# Reshaping a nanobody interface against a bacterial DUF433 protein

The starting design was a 126-residue nanobody (VHH) that did not settle into any reliable position on its target, a bacterial protein containing DUF433. The target sequence used here may represent just one domain of that protein. All structures were modeled, and every effect on binding is a computed estimate that has not been tested in the laboratory.

Target sequence: MNFVGRYIVTDPSICHGKPTFRGTRIFVKDVLEQVACGMAWESILEDWHGSITKEAITEAVQNHLRF

Starting nanobody: EVQLLESGGGLVQAGDSLRLSCAASGRGFRYYDMGWFRQAPGKEREFVAAIYYSGGDTYYADSVKGRFTISRDNAKNTVYLQMNSLKPEDTAIYYCAADHPGSLPSPRDLSEYAYWGQGTQVTVSS

The predicted pose of the binder on its target:
Amino acid sequence: MNFVGRYIVTDPSICHGKPTFRGTRIFVKDVLEQVACGMAWESILEDWHGSITKEAITEAVQNHLRF
Amino acid sequence: EVQLLESGGGLVQAGDSLRLSCAASGRGFRYYDMGWFRQAPGKEREFVAAIYYSGGDTYYADSVKGRFTISRDNAKNTVYLQMNSLKPEDTAIYYCAADHPGSLPSPRDLSEYAYWGQGTQVTVSS
């Protein structure tokens, strides 16, 4: 388990241990790709129907080298 | 707010193959987990197969495992159910369903799916 944060987990029982947002099946990598493509963060939140927060995206960006 | 429309149903003989399609309209198809359910006359709607938005995680009911394959094409906003070696017991109305990946629901639990199609009839004669 490489990373456990406030909003992000690597749990072997969820999506084969890939980094996901806590309590969801949403891959951190997919959200980071949206950020890298320059999507407005409000649009990112809308795409995931409010299941993640700006704070979660911030954690993903701040720690992206560990994913 | 996604709308789902199934197609590809029909009458076939036991042992035949059939491919169902579920076309999605609306925003964000690639971010939905998709499932197929079926309902035979006089029976409750039952789980058939599911595919997560990632495309890498699939799940099947034991009764169809090895015969049915779920897949998705995000470019066409479509999920498919390839049904091989069909049996009379597969006769049912087949429903497409969609859910957000924002929780850790069981893919087999029909109460977890927010959006449903109107269904397509599959009839397998012996």

Residues are numbered sequentially along each chain, not by an antibody scheme. Every substitution was made in the nanobody's binding loops, CDR1, CDR2 and CDR3. Each mutant was built from and compared with the current lead, meaning the best design up to that point.

## The three loops and the target surface

The first mutant combined Y to F at position 31 in CDR1 with S to D at position 103 and L to G at position 104 in CDR3. It was predicted to bind about as well as the starting design. F31 lay against target D47 and W48, while D103 found no lasting partner. G104 hydrogen-bonded to target R25 through its backbone, a contact that needs no side chain. These plausible contacts brought no net gain, and the substitutions were not kept.

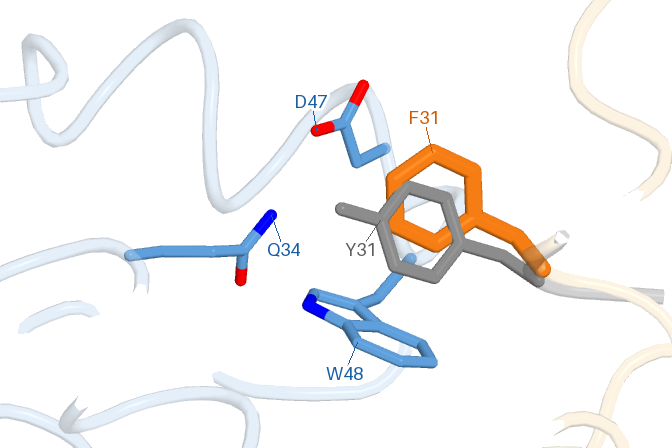
Y to F at position 31 near target Q34, D47 and W48, with the old side chain in gray, the new one in orange and target residues in blue. Each close-up shows one of several predicted models, with close polar atoms joined by dashes; the text follows the consensus of the predictions, so the two can differ.

Changing Y to F at position 53, in CDR2, gave a poorer predicted binder. This substitution keeps the aromatic ring and removes only the hydroxyl, which suggested that the hydroxyl was useful. Neither the mutant nor the lead could be placed reliably on the target, so this comparison did not identify a partner for it.

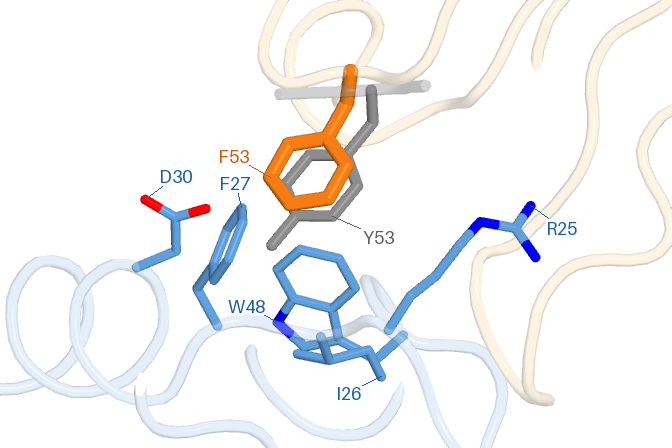
Y to F at position 53, with target R25, I26, F27, D30 and W48.

Y to D at position 52 in CDR2, together with S to G at position 103 and P to D at position 105 in CDR3, left predicted binding about the same. The mutant gained negative charge and probably a more flexible CDR3. Its placement remained uncertain, and it was set aside.

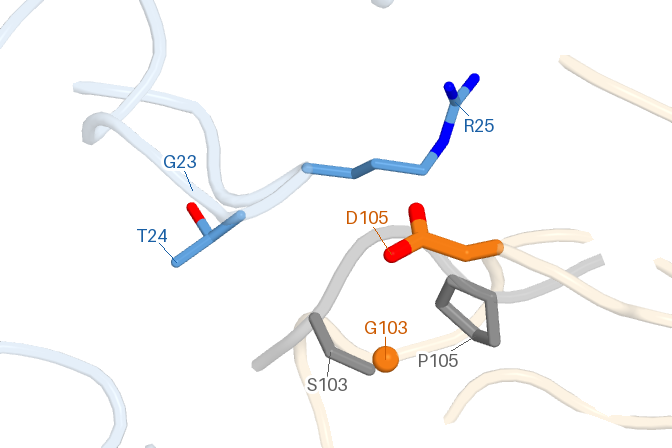
S to G at position 103 and P to D at position 105, near target G23, T24 and R25.

With G to D at position 56, in CDR2, the nanobody was predicted to bind neither better nor worse. The new carboxylate formed a salt bridge with target K18. Such pairs often contribute little at a protein surface, because both charges must give up some favorable contact with water, and that may have happened here. G56 stayed.

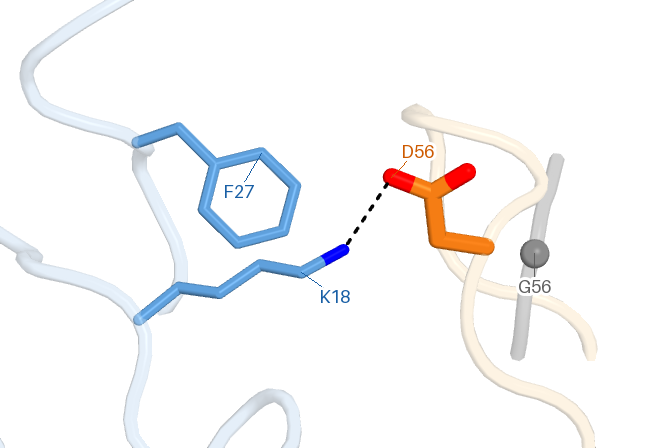
G to D at position 56, beside target K18 and F27.

Made alone, Y to F at position 31 yielded a predicted binder comparable to the starting design. The phenyl ring again rested on target D47 and W48. The lead offered no dependable tyrosine contacts for comparison, and since removing the hydroxyl made no evident difference in this background, Y31 was retained.

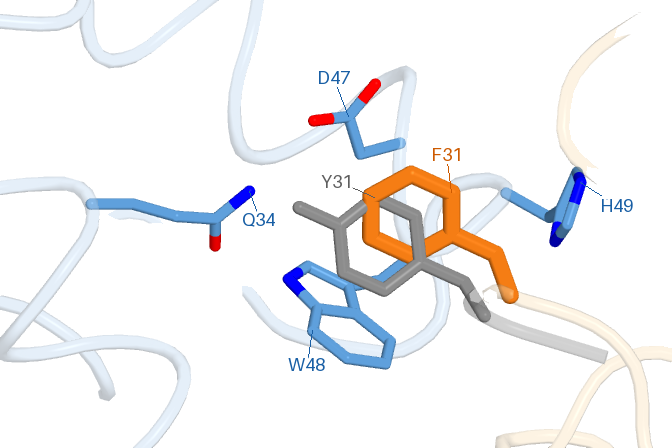
Y to F at position 31, with target Q34, D47, W48 and H49.

## Nanobody P101 and the neighboring loops

The mutant with P to L at position 101, in CDR3, was predicted to bind worse. Proline restricts the backbone, whereas leucine lets it move more freely and adds a branched side chain. The loop may have needed that restraint, although neither design had a binding position clear enough to confirm this.

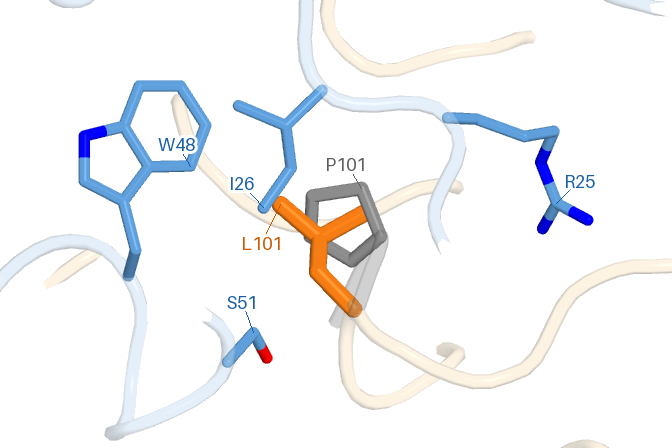
P to L at position 101, among target R25, I26, W48 and S51.

R to Q at position 27 and Y to K at position 31 in CDR1, joined by S to L at position 54 in CDR2, made a poorer predicted binder. An aromatic ring gave way to a flexible charged chain, another charge was removed, and a small polar residue became hydrophobic. The model supplied no trustworthy contacts to show which change was responsible.

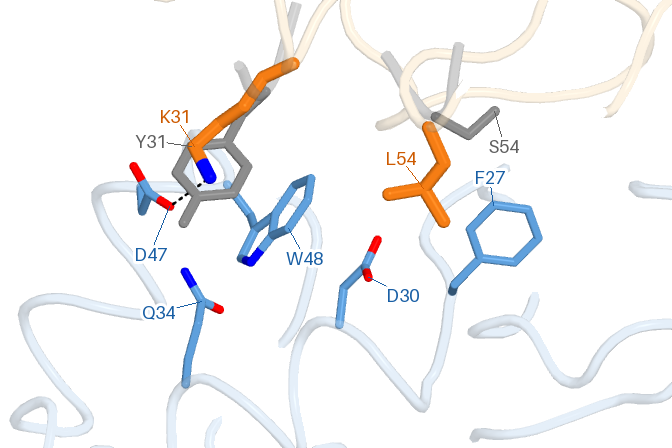
Y to K at position 31 and S to L at position 54, with target F27, D30, Q34, D47 and W48.

Another mutant carried Y to N at position 53, S to Y at position 54 and P to G at position 101, and it was predicted to bind worse. Its position on the target was unresolved. The result agreed with the earlier losses on replacing Y53 or P101 alone, though the bulkier residue at position 54 could also have contributed.

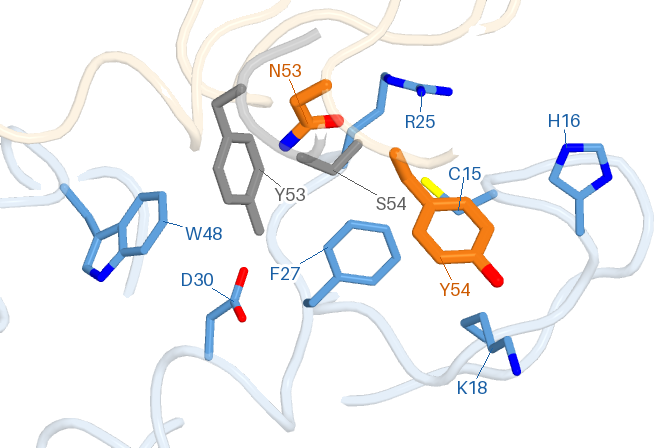
Y to N at position 53 and S to Y at position 54, with target residues including H16, R25, F27, D30 and W48.

Y to Q at position 32 in CDR1, with H to Q at position 100 and P to Q at position 101 in CDR3, produced a poorer predicted binder. Flexible amides replaced ring-shaped side chains, and no convincing complex emerged. Mutants with leucine, glycine and glutamine at position 101 had now all fallen behind, consistent with a preference for proline, although only leucine had been tried alone.

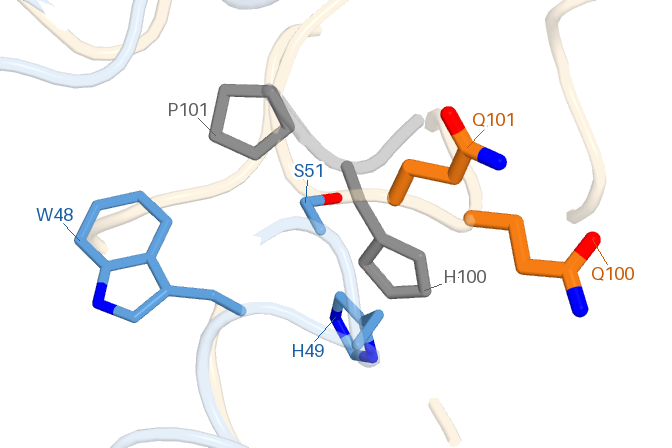
H to Q at position 100 and P to Q at position 101 near target W48, H49 and S51, with the old binder laid onto the new pose.

## Along CDR1 and CDR3

After Y to L at position 32, in CDR1, the nanobody was predicted to bind much as before. Leucine preserves hydrophobic bulk without the ring or the hydroxyl. The binding position stayed ambiguous, leaving little reason to prefer either side chain, and the starting design remained the current lead.

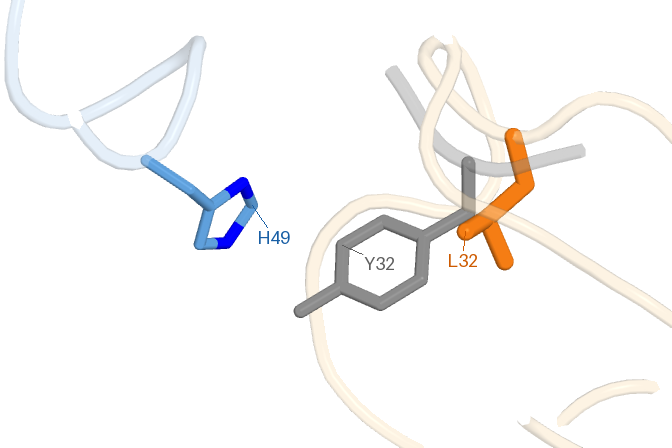
Y to L at position 32, near target H49.

Substituting F to V at position 29 also gave a similar predicted binder. In many nanobodies this part of CDR1 tucks inward and supports the loop, so a smaller hydrophobic residue may have served adequately. There were no reliable contacts to test that idea, and F29 was kept.

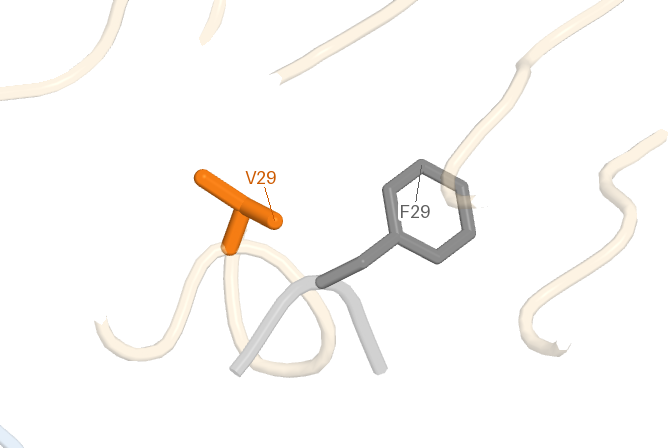
F to V at position 29, with no target residue close enough to be drawn.

The combination of Y to R at position 31, L to Q at position 104 and P to E at position 105 was predicted to bind on a par with the lead. R31 leaned on target D47 and W48 and formed a salt bridge with D47. In CDR3, Q104 sat against target G23 and T24, its backbone hydrogen-bonded to that of G23, while E105 only grazed target R25. Even with a well-matched charge pair, the set offered no overall advantage and was dropped.

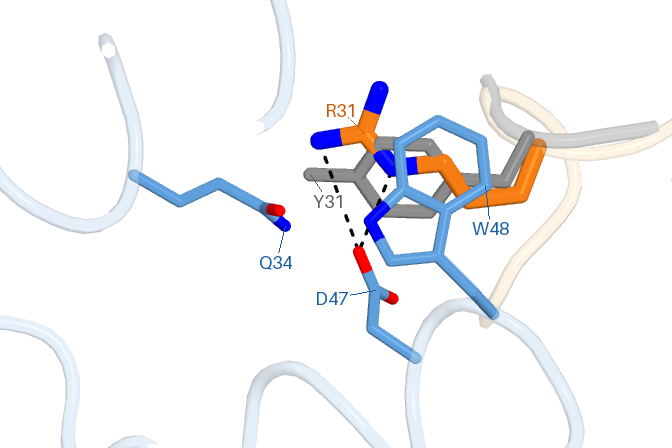
Y to R at position 31, with target Q34, D47 and W48.

Within CDR1, R to Y at position 27, Y to F at position 31 and D to F at position 33 together gave a poorer predicted binder. It had no well-defined place on the target. Because F31 alone had been neutral, the trouble probably involved exchanging charged residues for large rings at position 27, position 33 or both.

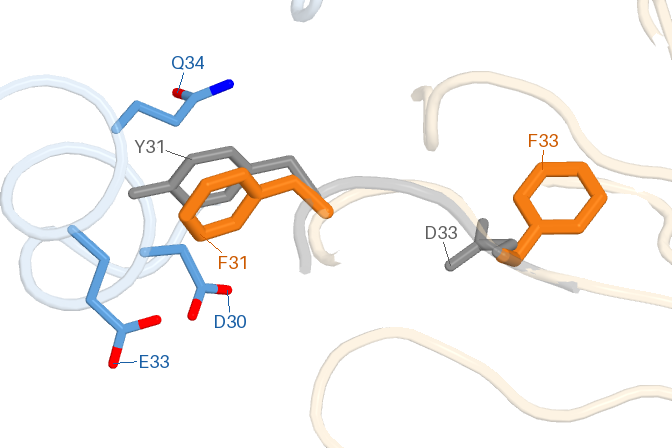
Y to F at position 31 and D to F at position 33 near target D30, E33 and Q34, with the old binder laid onto the new pose.

Within CDR3, P to V at position 105, L to I at position 110 and E to K at position 112 gave a mutant that was predicted to bind better. It became the current lead, and all three substitutions were carried forward. The nanobody now had a defined position, yet V105 only brushed target R25, and neither I110 nor K112 touched the target consistently. These contacts did not explain the gain. A change in loop shape or charge may have helped indirectly, but no single substitution could be credited.

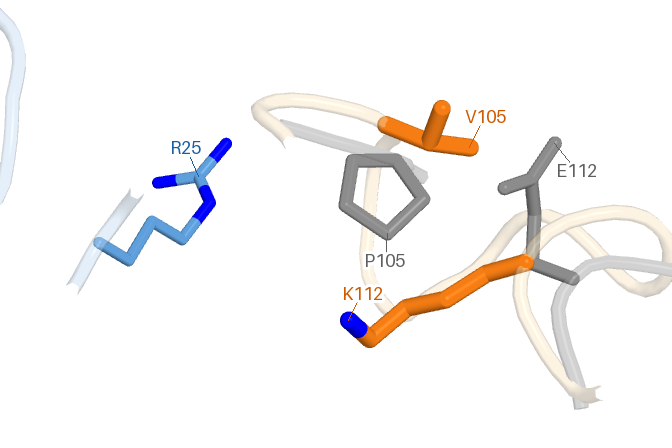
P to V at position 105 and E to K at position 112, with target R25.

## The surface around target W48

On this lead, Y to F at position 53 was again predicted to bind worse. Y53 had nestled against target I26, D30 and W48 while hydrogen-bonding to D30 and to the backbone of target F27. With phenylalanine, the nanobody lost its defined placement. Since only the hydroxyl differed, its hydrogen bonds were the likely reason. Tyrosine suits such a site because its ring covers nonpolar surface while its tip can both donate and accept a hydrogen bond.

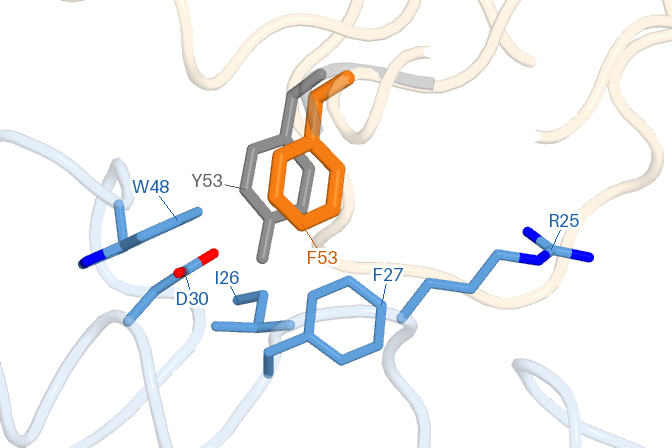
Y to F at position 53, among target R25, I26, F27, D30 and W48.

Y to F at position 31, made on the same lead, gave a better predicted binder and was carried forward. Y31 had hydrogen-bonded to target Q34 and D47 and rested on target D47 and W48. F31 kept the packing and gave up the hydrogen bonds, which perhaps had not repaid the cost of taking the hydroxyl out of water. The same substitution had been neutral in the starting design, so its benefit apparently depended on the altered CDR3. A neutral substitution can be worth revisiting once the rest of a binder has changed.

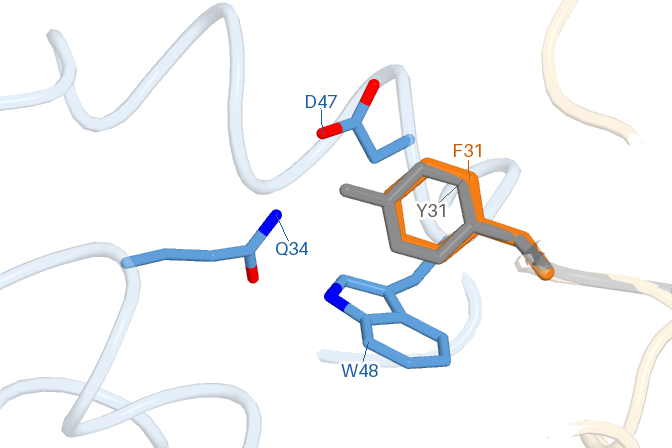
Y to F at position 31, beside target Q34, D47 and W48.

Combining Y to D at position 53 in CDR2 with S to E at position 103 and P to Q at position 107 in CDR3 made a far poorer predicted binder, which was discarded. In the lead, Y53 had held its network around target F27 and D30, the S103 backbone had hydrogen-bonded to target R25, and P107 had lightly touched that arginine. The mutant could no longer be placed with confidence. Aspartate removed the ring and would have brought a negative charge near target D30, a plausible cause, although the other substitutions may have added to the loss.

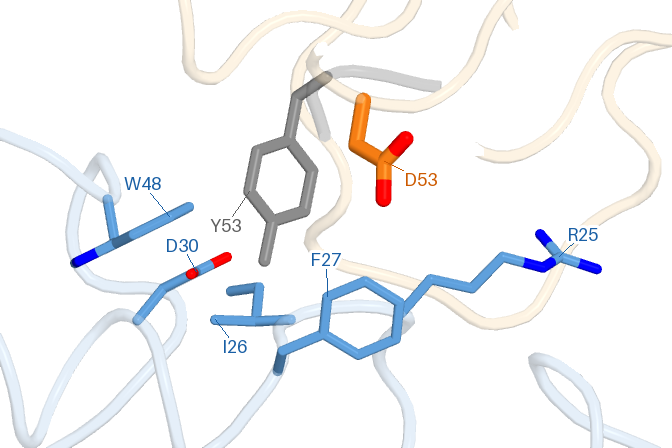
Y to D at position 53 near target R25, I26, F27, D30 and W48, with the mutant laid onto the earlier design's pose.

## CDR2 and target R25

Y to E at position 59, in CDR2, left predicted binding essentially unchanged. Neither side chain made persistent contact with the target, which may explain the tolerance. Elsewhere, nanobody Y52 lost its hydrogen bond to target R25 without an evident net penalty. The current lead stayed as it was.

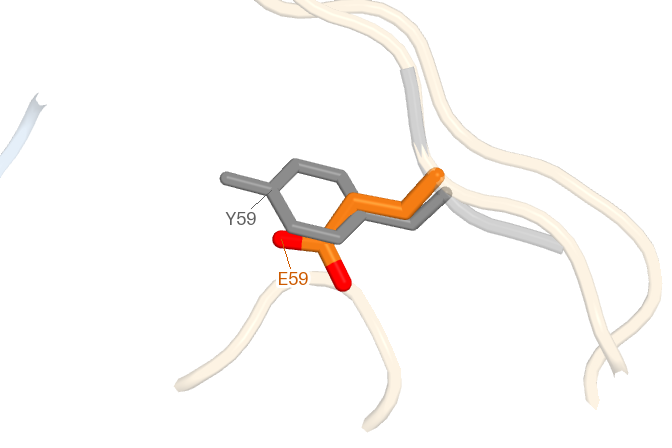
Y to E at position 59, with no target residue near enough to be drawn.

A mutant with Y to E at position 52 and Y to E at position 59 in CDR2, plus S to R at position 106 in CDR3, was predicted to bind better and became the current lead. Y52 had lain against target C15 and R25 and hydrogen-bonded to R25, whereas E52 formed a salt bridge with that arginine. E59 had no stable target contact, R106 skimmed R25 just as serine had, and nanobody L104 stopped packing against R25.

The new salt bridge was the most direct candidate for the gain, since a carboxylate complements arginine in both charge and hydrogen bonding. However, E52 was never tried alone. The shorter aspartate had brought no gain at this position in an earlier combination on the starting design, so reach or sequence context may have mattered as well as charge.

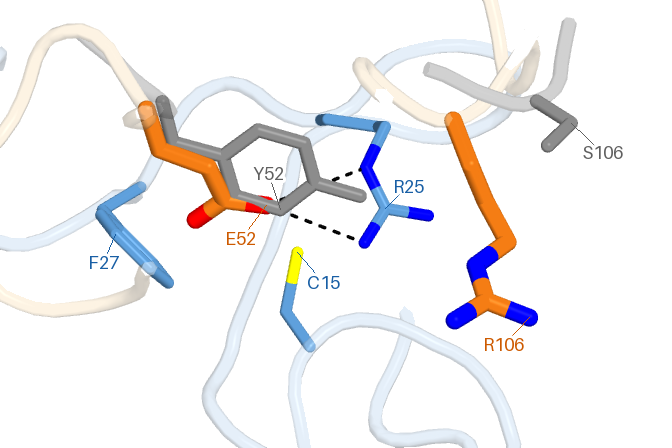
Y to E at position 52 and S to R at position 106, with target C15, R25 and F27.

## The whole interface

That mutant was the best design overall and was predicted to bind far better than the starting nanobody, with moderate confidence in its modeled interface. It differed from the start by carrying F31, E52, E59, V105, R106, I110 and K112.

Final nanobody: EVQLLESGGGLVQAGDSLRLSCAASGRGFRFYDMGWFRQAPGKEREFVAAIEYSGGDTEYADSVKGRFTISRDNAKNTVYLQMNSLKPEDTAIYYCAADHPGSLVRPRDISKYAYWGQGTQVTVSS

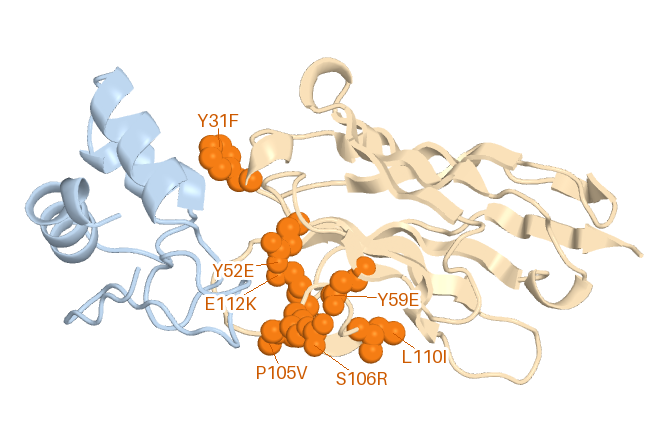
The whole final complex, with the target in pale blue, the nanobody in pale orange and the side chains that differ from the start as orange spheres.

The predictions favored aromatic side chains around target W48. The best-supported requirement was tyrosine at nanobody position 53, which in the final model lay against target F27, D30 and W48 and hydrogen-bonded to D30 and the F27 backbone. At position 31, facing target D47 and W48, phenylalanine was preferred once CDR3 had changed. The same hydroxyl was thus worth keeping at one position and removing at the other.

Along the target loop from G23 to I26, the favored design relied on backbone pairing and nonpolar packing. Nanobody P101 and S103 made main-chain hydrogen bonds with target R25, and P101 also fitted against target R25, I26 and W48. Nanobody L104 paired with the backbone of target G23 and covered target I14, G23 and T24, while nanobody E52 met the charge of target R25. Nanobody S54 against target F27, D57 hydrogen-bonded to target H16, and H100 against target H49 completed the interface, though none of these was varied alone.

For this target, the predictions favor tyrosine at position 53, phenylalanine at 31, proline at 101 and, more tentatively, glutamate at 52, with V105, I110 and K112 kept as a group. They argue against removing the hydroxyl or ring at position 53, replacing the proline at 101, or loading CDR1 with extra aromatic residues at both 27 and 33.